Engineer: The site on this YbhB/YbcL family Raf kinase inhibitor-like protein is made of loops that mix greasy side chains with polar groups. How does a nanobody cover the former without stranding the latter?

The target is: MAQSQPPKHARAPLAIQAVQAQMAGAVVLTSPAIGADGRIDPIYSADQDNLSPPLAWNRVLEARSFALIVEDPDAPGDDPFVHWMIWDIPGTVTELHRGVMEGPYPQSPVGPIQGKNGHGHNAWFGPRPPAGHGLHRYHFQLFALAKPLGMGPNTALPDLLNALKANTIASGELVGTFETKDPADLSPPRTFAAHDAGRGGLDEDDVDRHAPHDGDGVVRR

The starting nanobody is: EVQLLESGGGEVQPGGSLRLSCAASGFTISTAIMSWYRQAPGKQREWVSTIIRDGDTGYAESVKGRFTISRDNAKNTLYLQMSSLRAEDTAVYYCAAIVLVNPGSNSKSYWGQGTLVTVKP

This is the structural model for those sequences.
Amino acid sequence: MAQSQPPKHARAPLAIQAVQAQMAGAVVLTSPAIGADGRIDPIYSADQDNLSPPLAWNRVLEARSFALIVEDPDAPGDDPFVHWMIWDIPGTVTELHRGVMEGPYPQSPVGPIQGKNGHGHNAWFGPRPPAGHGLHRYHFQLFALAKPLGMGPNTALPDLLNALKANTIASGELVGTFETKDPADLSPPRTFAAHDAGRGGLDEDDVDRHAPHDGDGVVRR
Amino acid sequence: EVQLLESGGGEVQPGGSLRLSCAASGFTISTAIMSWYRQAPGKQREWVSTIIRDGDTGYAESVKGRFTISRDNAKNTLYLQMSSLRAEDTAVYYCAAIVLVNPGSNSKSYWGQGTLVTVKP
């Protein structure tokens, strides 16, 4: 086992690391969904209400739009898992309400375009790390832009990142954590896990098996 | 004033078909982003389909291949043709619009009152 494992490769950078805004940190991003302990309230998780968390930030005078990318770098695999991509948020908007609805063109606020998350839906997908894996870190990465991007909702992350590199004037980051507990520790009917000590799973009315190697993959909509 | 009025809901057996209509007034639907949403009892409202100004369409994965969004610009009416209906399609269906009020980014969102679709078990 240990002697036959291939060496680990460097994980791909987070969007905020790839974009490297000139005024990194000039956007202060906050959320009441993240408690004093840094944990994301379970209501926003994929196994509960799967609502996008409310977010707020400071006005950036020269911003014509904002883009937000939420990633979990602790997910299995070489790339961070994308939980949410939303751009062309109007530059006059300084918050996203809880529960931004699924769809490529949300009705509230009006203006944004939602891209496809790591499960292929134009929506937020909440935390559902494998049970027993410990805390995962969810990076909410907000970019203030000199102009709206106007890119369609099927835009892939690499193309979005290239546009962000060309147009971002400031950025900010908020990190929340979430853990899916070992099934033995749960009240029926569910859970997931960890960030340093990982393992996985969920068993109730979902699909088959939240097995250790399935990642953040169980959908019941 | 902007108004959206849905019709065409009703009861249908599994595998059946229905056509929903949404009559729009107060704006020209060919200049708006038009969508269908639905809400089953006890569930969150969910996106079904969108048609944008240039006629491109998008569908939620759960309805792709079974539902077709279209519009008749002369009648200023949005449609949702539903086929191969399943029990899980039972919901109140809402017409929604994003209408550009003024040049730039000044758009407004509007909702209809909904029409009930019931697919009997």

Analyst: We can compare each variant with its parent, the best design so far. All structures and binding effects here are computed, with nothing measured. Numbering is sequential along each chain, without an antibody scheme.

Engineer: What does Ser109Thr do in the binder's CDR3?

Analyst: Predicted affinity decreases sharply. Ser109 hydrogen-bonds to target Gln107, including its backbone, whereas the variant has no reliable pose. Threonine keeps the hydroxyl, so its extra methyl may crowd that arrangement.

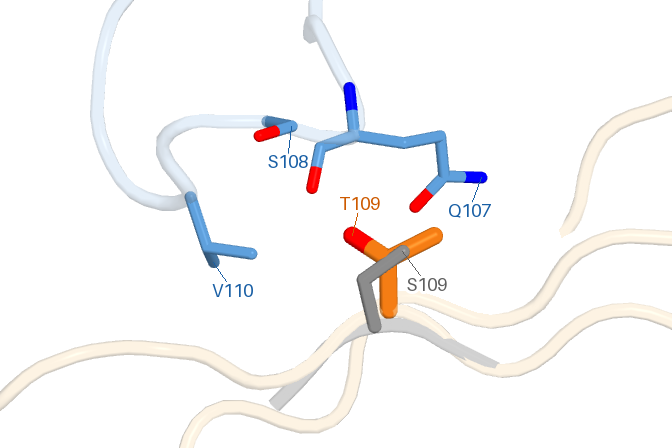
Ser109Thr near target Gln107, Ser108 and Val110, with the old side chain gray, the new orange and the target blue. Here and below, any dashes link polar atoms that lie close in one sampled model; the text follows the consensus of the predictions, so the two can differ.

Engineer: And Ile52Thr in CDR2 with Pro103Gly in CDR3?

Analyst: That ranks far worse. Ile52 rests against target Tyr105, while Pro103 has no lasting contact. The variant cannot be placed confidently. Less hydrophobic cover for the ring could matter, but the replacements are not separated.

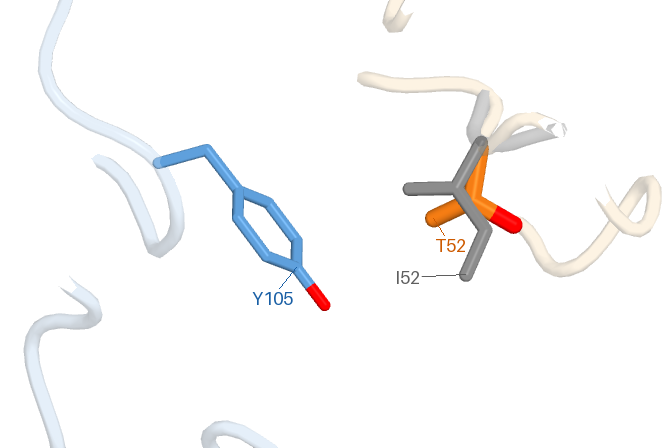
Ile52Thr beside target Tyr105.

Engineer: What about Ile98Tyr in CDR3?

Analyst: It is expected to be a much weaker binder. Ile98 fits against target Tyr105, Gln107 and Val110. No dependable pose emerges with tyrosine, whose ring may be too large there.

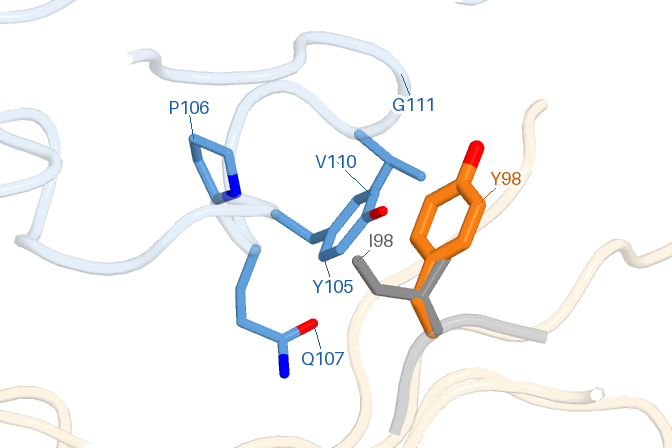
Ile98Tyr among target Tyr105, Gln107 and Val110.

Engineer: How does Ile52Val fare with Ala96Gln in CDR3?

Analyst: It ranks much worse, with its placement uncertain. Valine shortens the side chain meeting target Tyr105, and glutamine adds bulk where Ala96 meets target Gln107. Either could spoil the fit.

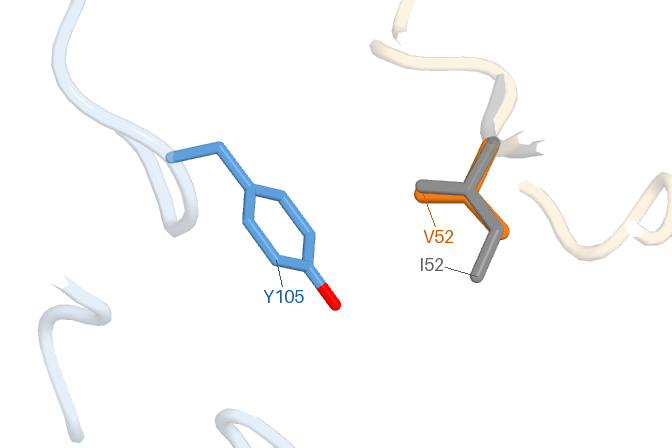
Ile52Val next to target Tyr105.

Engineer: Suppose CDR3 takes Ser107Leu and Ser109Arg.

Analyst: Predicted affinity falls steeply. Binder Ser107 touches target Val110, and binder Ser109 hydrogen-bonds to target Gln107. Arginine probably cannot reproduce those short-range bonds, though without a trustworthy pose, leucine is also suspect.

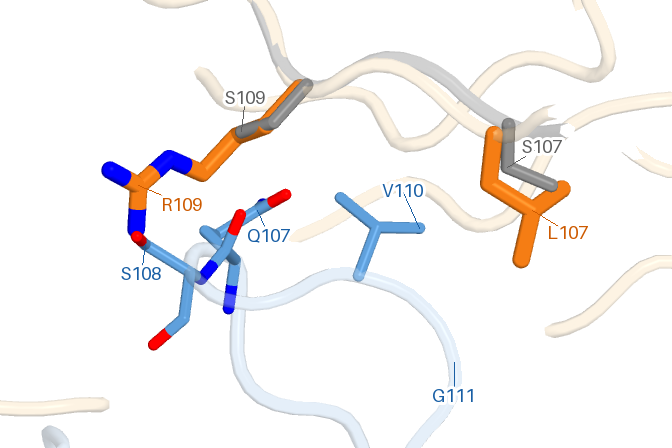
Ser107Leu and Ser109Arg near target Gln107 and Val110.

Engineer: What happens with Ala97Phe and Ser107Thr, both in CDR3?

Analyst: Predicted affinity increases greatly, and this becomes the parent. The nanobody sits differently. Thr107 meets target Val110 as serine does, while Phe97 loses alanine's faint touch on target Gln107. These contacts do not explain the gain.

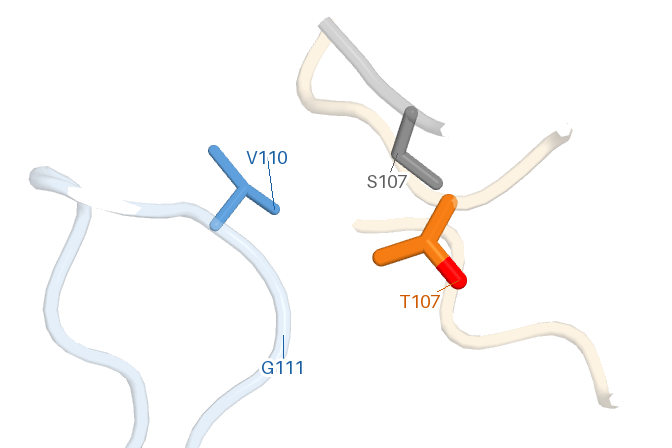
Ser107Thr beside target Val110 and Gly111.

Engineer: And Phe97Ala, keeping Thr107?

Analyst: It ranks far worse and lacks a convincing pose, so Thr107 alone does not deliver the gain. Phe97 has no stable target contact, which suggests an indirect role in this particular parent, perhaps through loop shape.

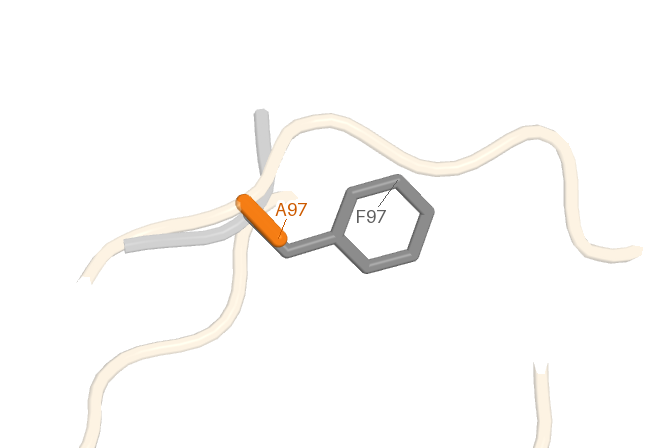
Phe97Ala, with no target residue close enough to draw.

Engineer: What about Asp56Thr in CDR2 with Pro103Asp?

Analyst: A much weaker binder is expected. Asp56 only grazes target Asn154, and Pro103 only grazes target Arg64. The variant's placement is unresolved, and such light contacts offer little explanation.

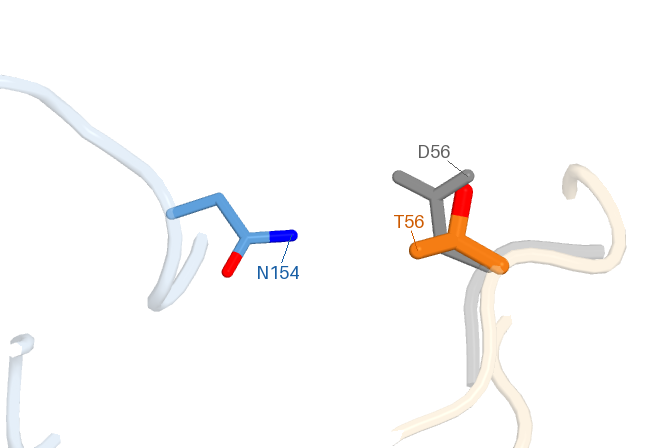
Asp56Thr near target Asn154.

Engineer: And Asp56Asn by itself?

Analyst: Predicted affinity drops heavily, and no reliable pose remains. Asparagine keeps roughly the same shape but removes the charge. That charge may matter, although the glancing contact with target Asn154 does not show why.

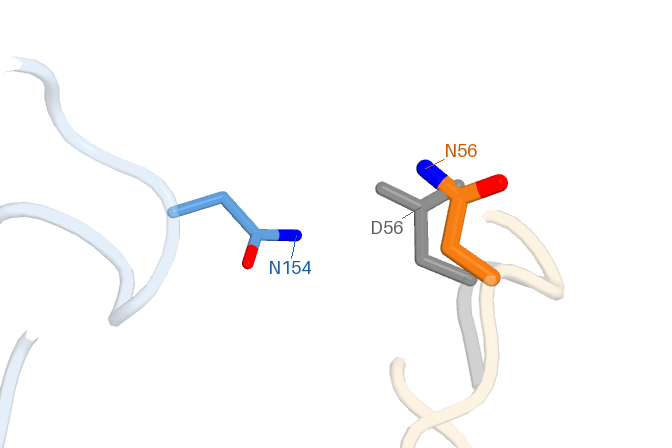
Asp56Asn near target Asn154.

Engineer: What does Gly58Tyr do in CDR2?

Analyst: It ranks better and is carried forward. Glycine makes no steady contact, whereas tyrosine lies against target Pro104 and Pro153. Aromatic rings suit proline's surface, which plausibly helps. The pose also shifts: binder Arg45 reaches target Met101, and binder Ala96 and Ile98 reach target Gln107. In exchange, binder Tyr37 loses a hydrogen bond to the target Tyr105 backbone, and binder Thr50 leaves target Pro104 and Tyr105.

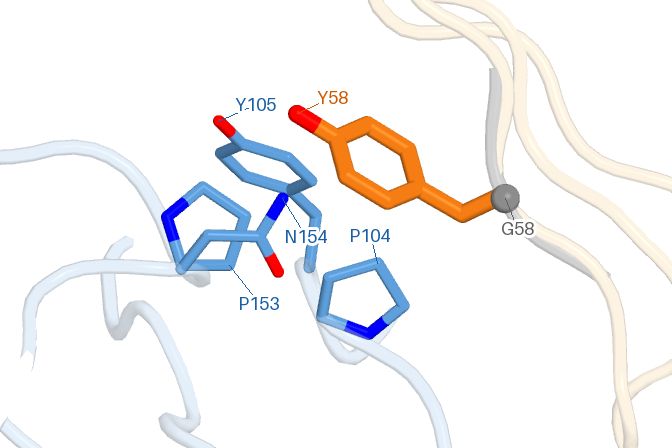
Gly58Tyr with target Pro104, Tyr105 and Pro153.

Engineer: How about Tyr58Glu with Ile98Val?

Analyst: Predicted affinity decreases greatly. Glu58 trades the proline packing for a salt bridge to target Lys116 and a hydrogen bond to target Asn154. In the shifted pose, Val98 loses target Tyr105 and scarcely reaches Gln107. The new polar contacts apparently cannot repay the lost packing, though neither replacement is isolated.

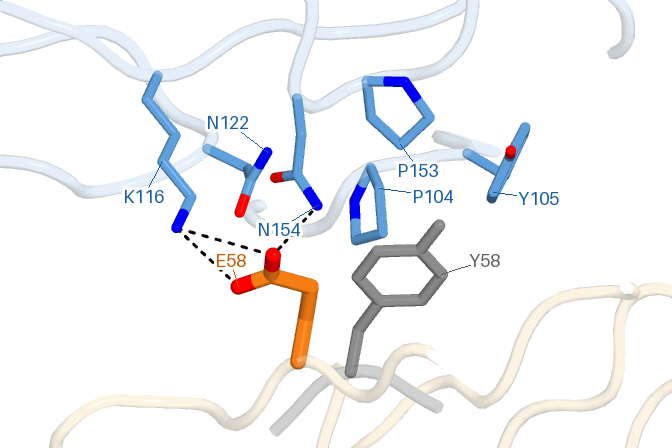
Tyr58Glu among target Pro104, Lys116, Pro153 and Asn154.

Engineer: And Ile98Thr with Thr107Trp?

Analyst: That pair ranks far worse. The pose moves, and Thr98 hydrogen-bonds to target Gln107 instead of packing against it and Tyr105. Binder Trp107 touches target Gly111 as well as Val110. Losing isoleucine's nonpolar surface may be the cost, or tryptophan may be awkward to accommodate.

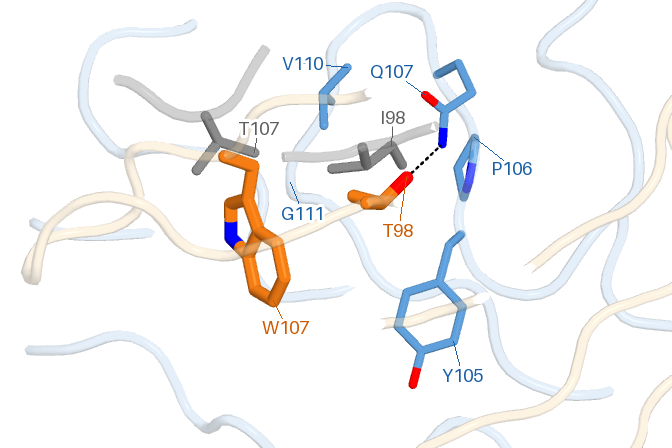
Ile98Thr and Thr107Trp near target Tyr105, Gln107, Val110 and Gly111.

Engineer: What about Phe97Ala together with Pro103Gly?

Analyst: This is expected to be a stronger binder, and it becomes the parent. The pose adjusts, and where Phe97 merely brushes target Gln107, Ala97 hydrogen-bonds to it through its own backbone. Binder position 103 has no persistent contact either way. Both replacements appear in earlier losing variants, so context matters. Glycine's flexibility or the presence of Tyr58 may let the loop settle differently.

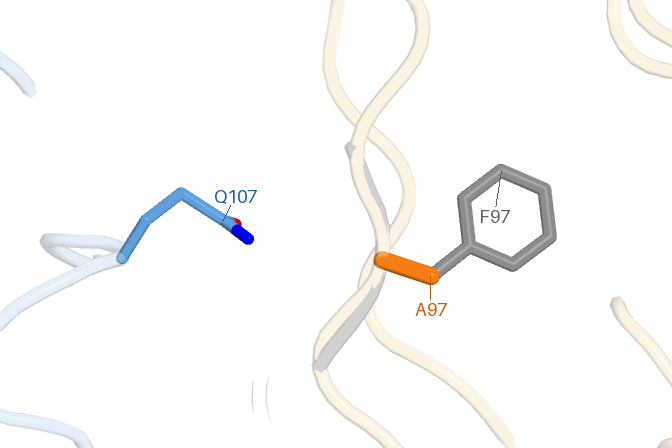
Phe97Ala beside target Gln107.

Engineer: How does Tyr58Val do with Leu100Pro in CDR3?

Analyst: It ranks much worse. Tyr58 now covers target Pro104, Tyr105 and Pro153, while valine keeps only Pro104 in a shifted pose. Binder position 100 stays without steady contact, but proline could distort CDR3, so lost packing may be only part of the cause.

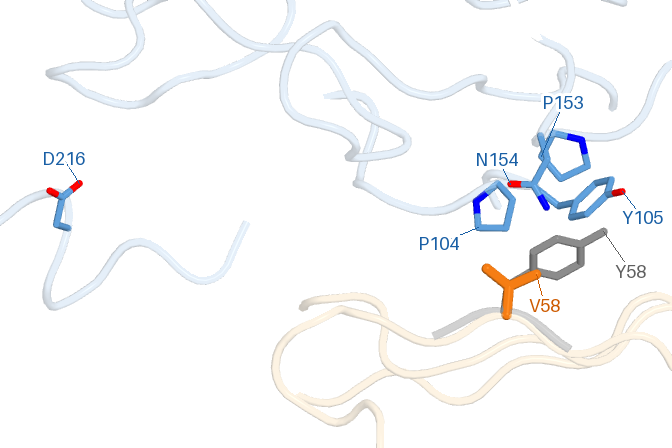
Tyr58Val near target Pro104, Tyr105 and Pro153.

Engineer: And Asn106Asp in CDR3?

Analyst: Predicted affinity is essentially unchanged, so the parent stays. The pose shifts, but neither side chain consistently meets the target, which may be why the charge is tolerated.

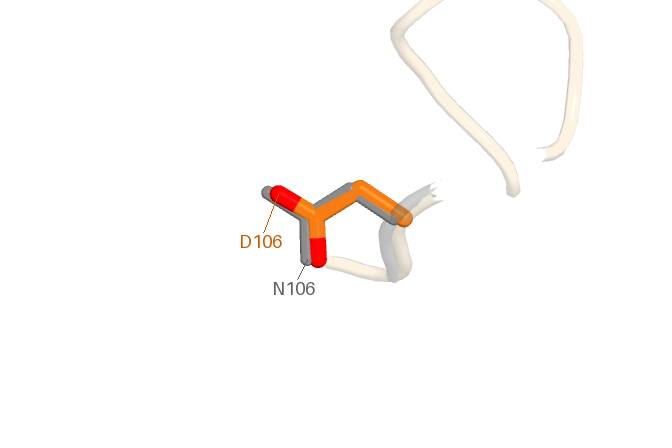
Asn106Asp, with no target residue near enough to show.

Engineer: Which design ranks best overall?

Analyst: The one carrying Gly58Tyr, Pro103Gly and Ser107Thr, with position 97 back to alanine. It ranks far better than the start, and its interface is predicted with confidence.

Its sequence is: EVQLLESGGGEVQPGGSLRLSCAASGFTISTAIMSWYRQAPGKQREWVSTIIRDGDTYYAESVKGRFTISRDNAKNTLYLQMSSLRAEDTAVYYCAAIVLVNGGSNTKSYWGQGTLVTVKP

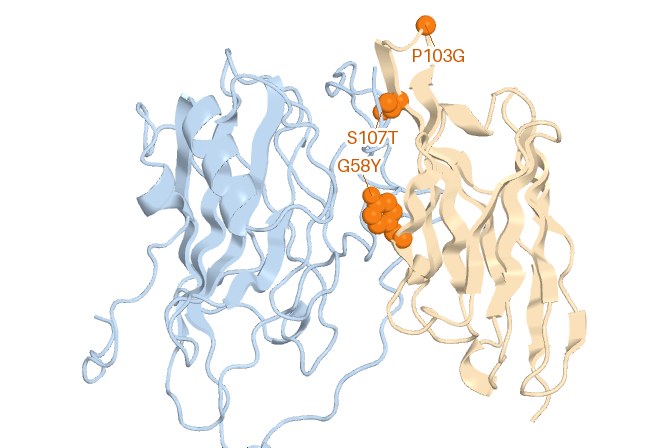
The final complex, with the target pale blue, the binder pale orange and side chains that differ from the start as orange spheres.

Engineer: So what does this target want from a binder?

Analyst: The predictions favor close packing along the target loop from Met101 to Gln107. Binder Ile33, Ile52 and Ile98 give target Tyr105 nonpolar cover, and aromatic Tyr58 spans that residue and target Pro104 and Pro153. From the framework, Tyr37 and Arg45 meet target Met101, Trp47 lies along target Glu102 to Pro104, and Glu61 touches target His121.

Around target Gln107, they favor a small hydrogen-bonding Ser109 and the Ala97 backbone, with binder Tyr37, Ala96, Ile98 and Trp111 packed alongside. They also favor keeping binder Asp56, for unclear reasons.

They disfavor enlarging binder Ser109 or putting tyrosine at 98. With less certainty, because those replacements come in pairs, they also disfavor bulk at binder positions 96 and 107, and smaller or more polar side chains at 52, 58 and 98, even when these offer a new hydrogen bond or salt bridge.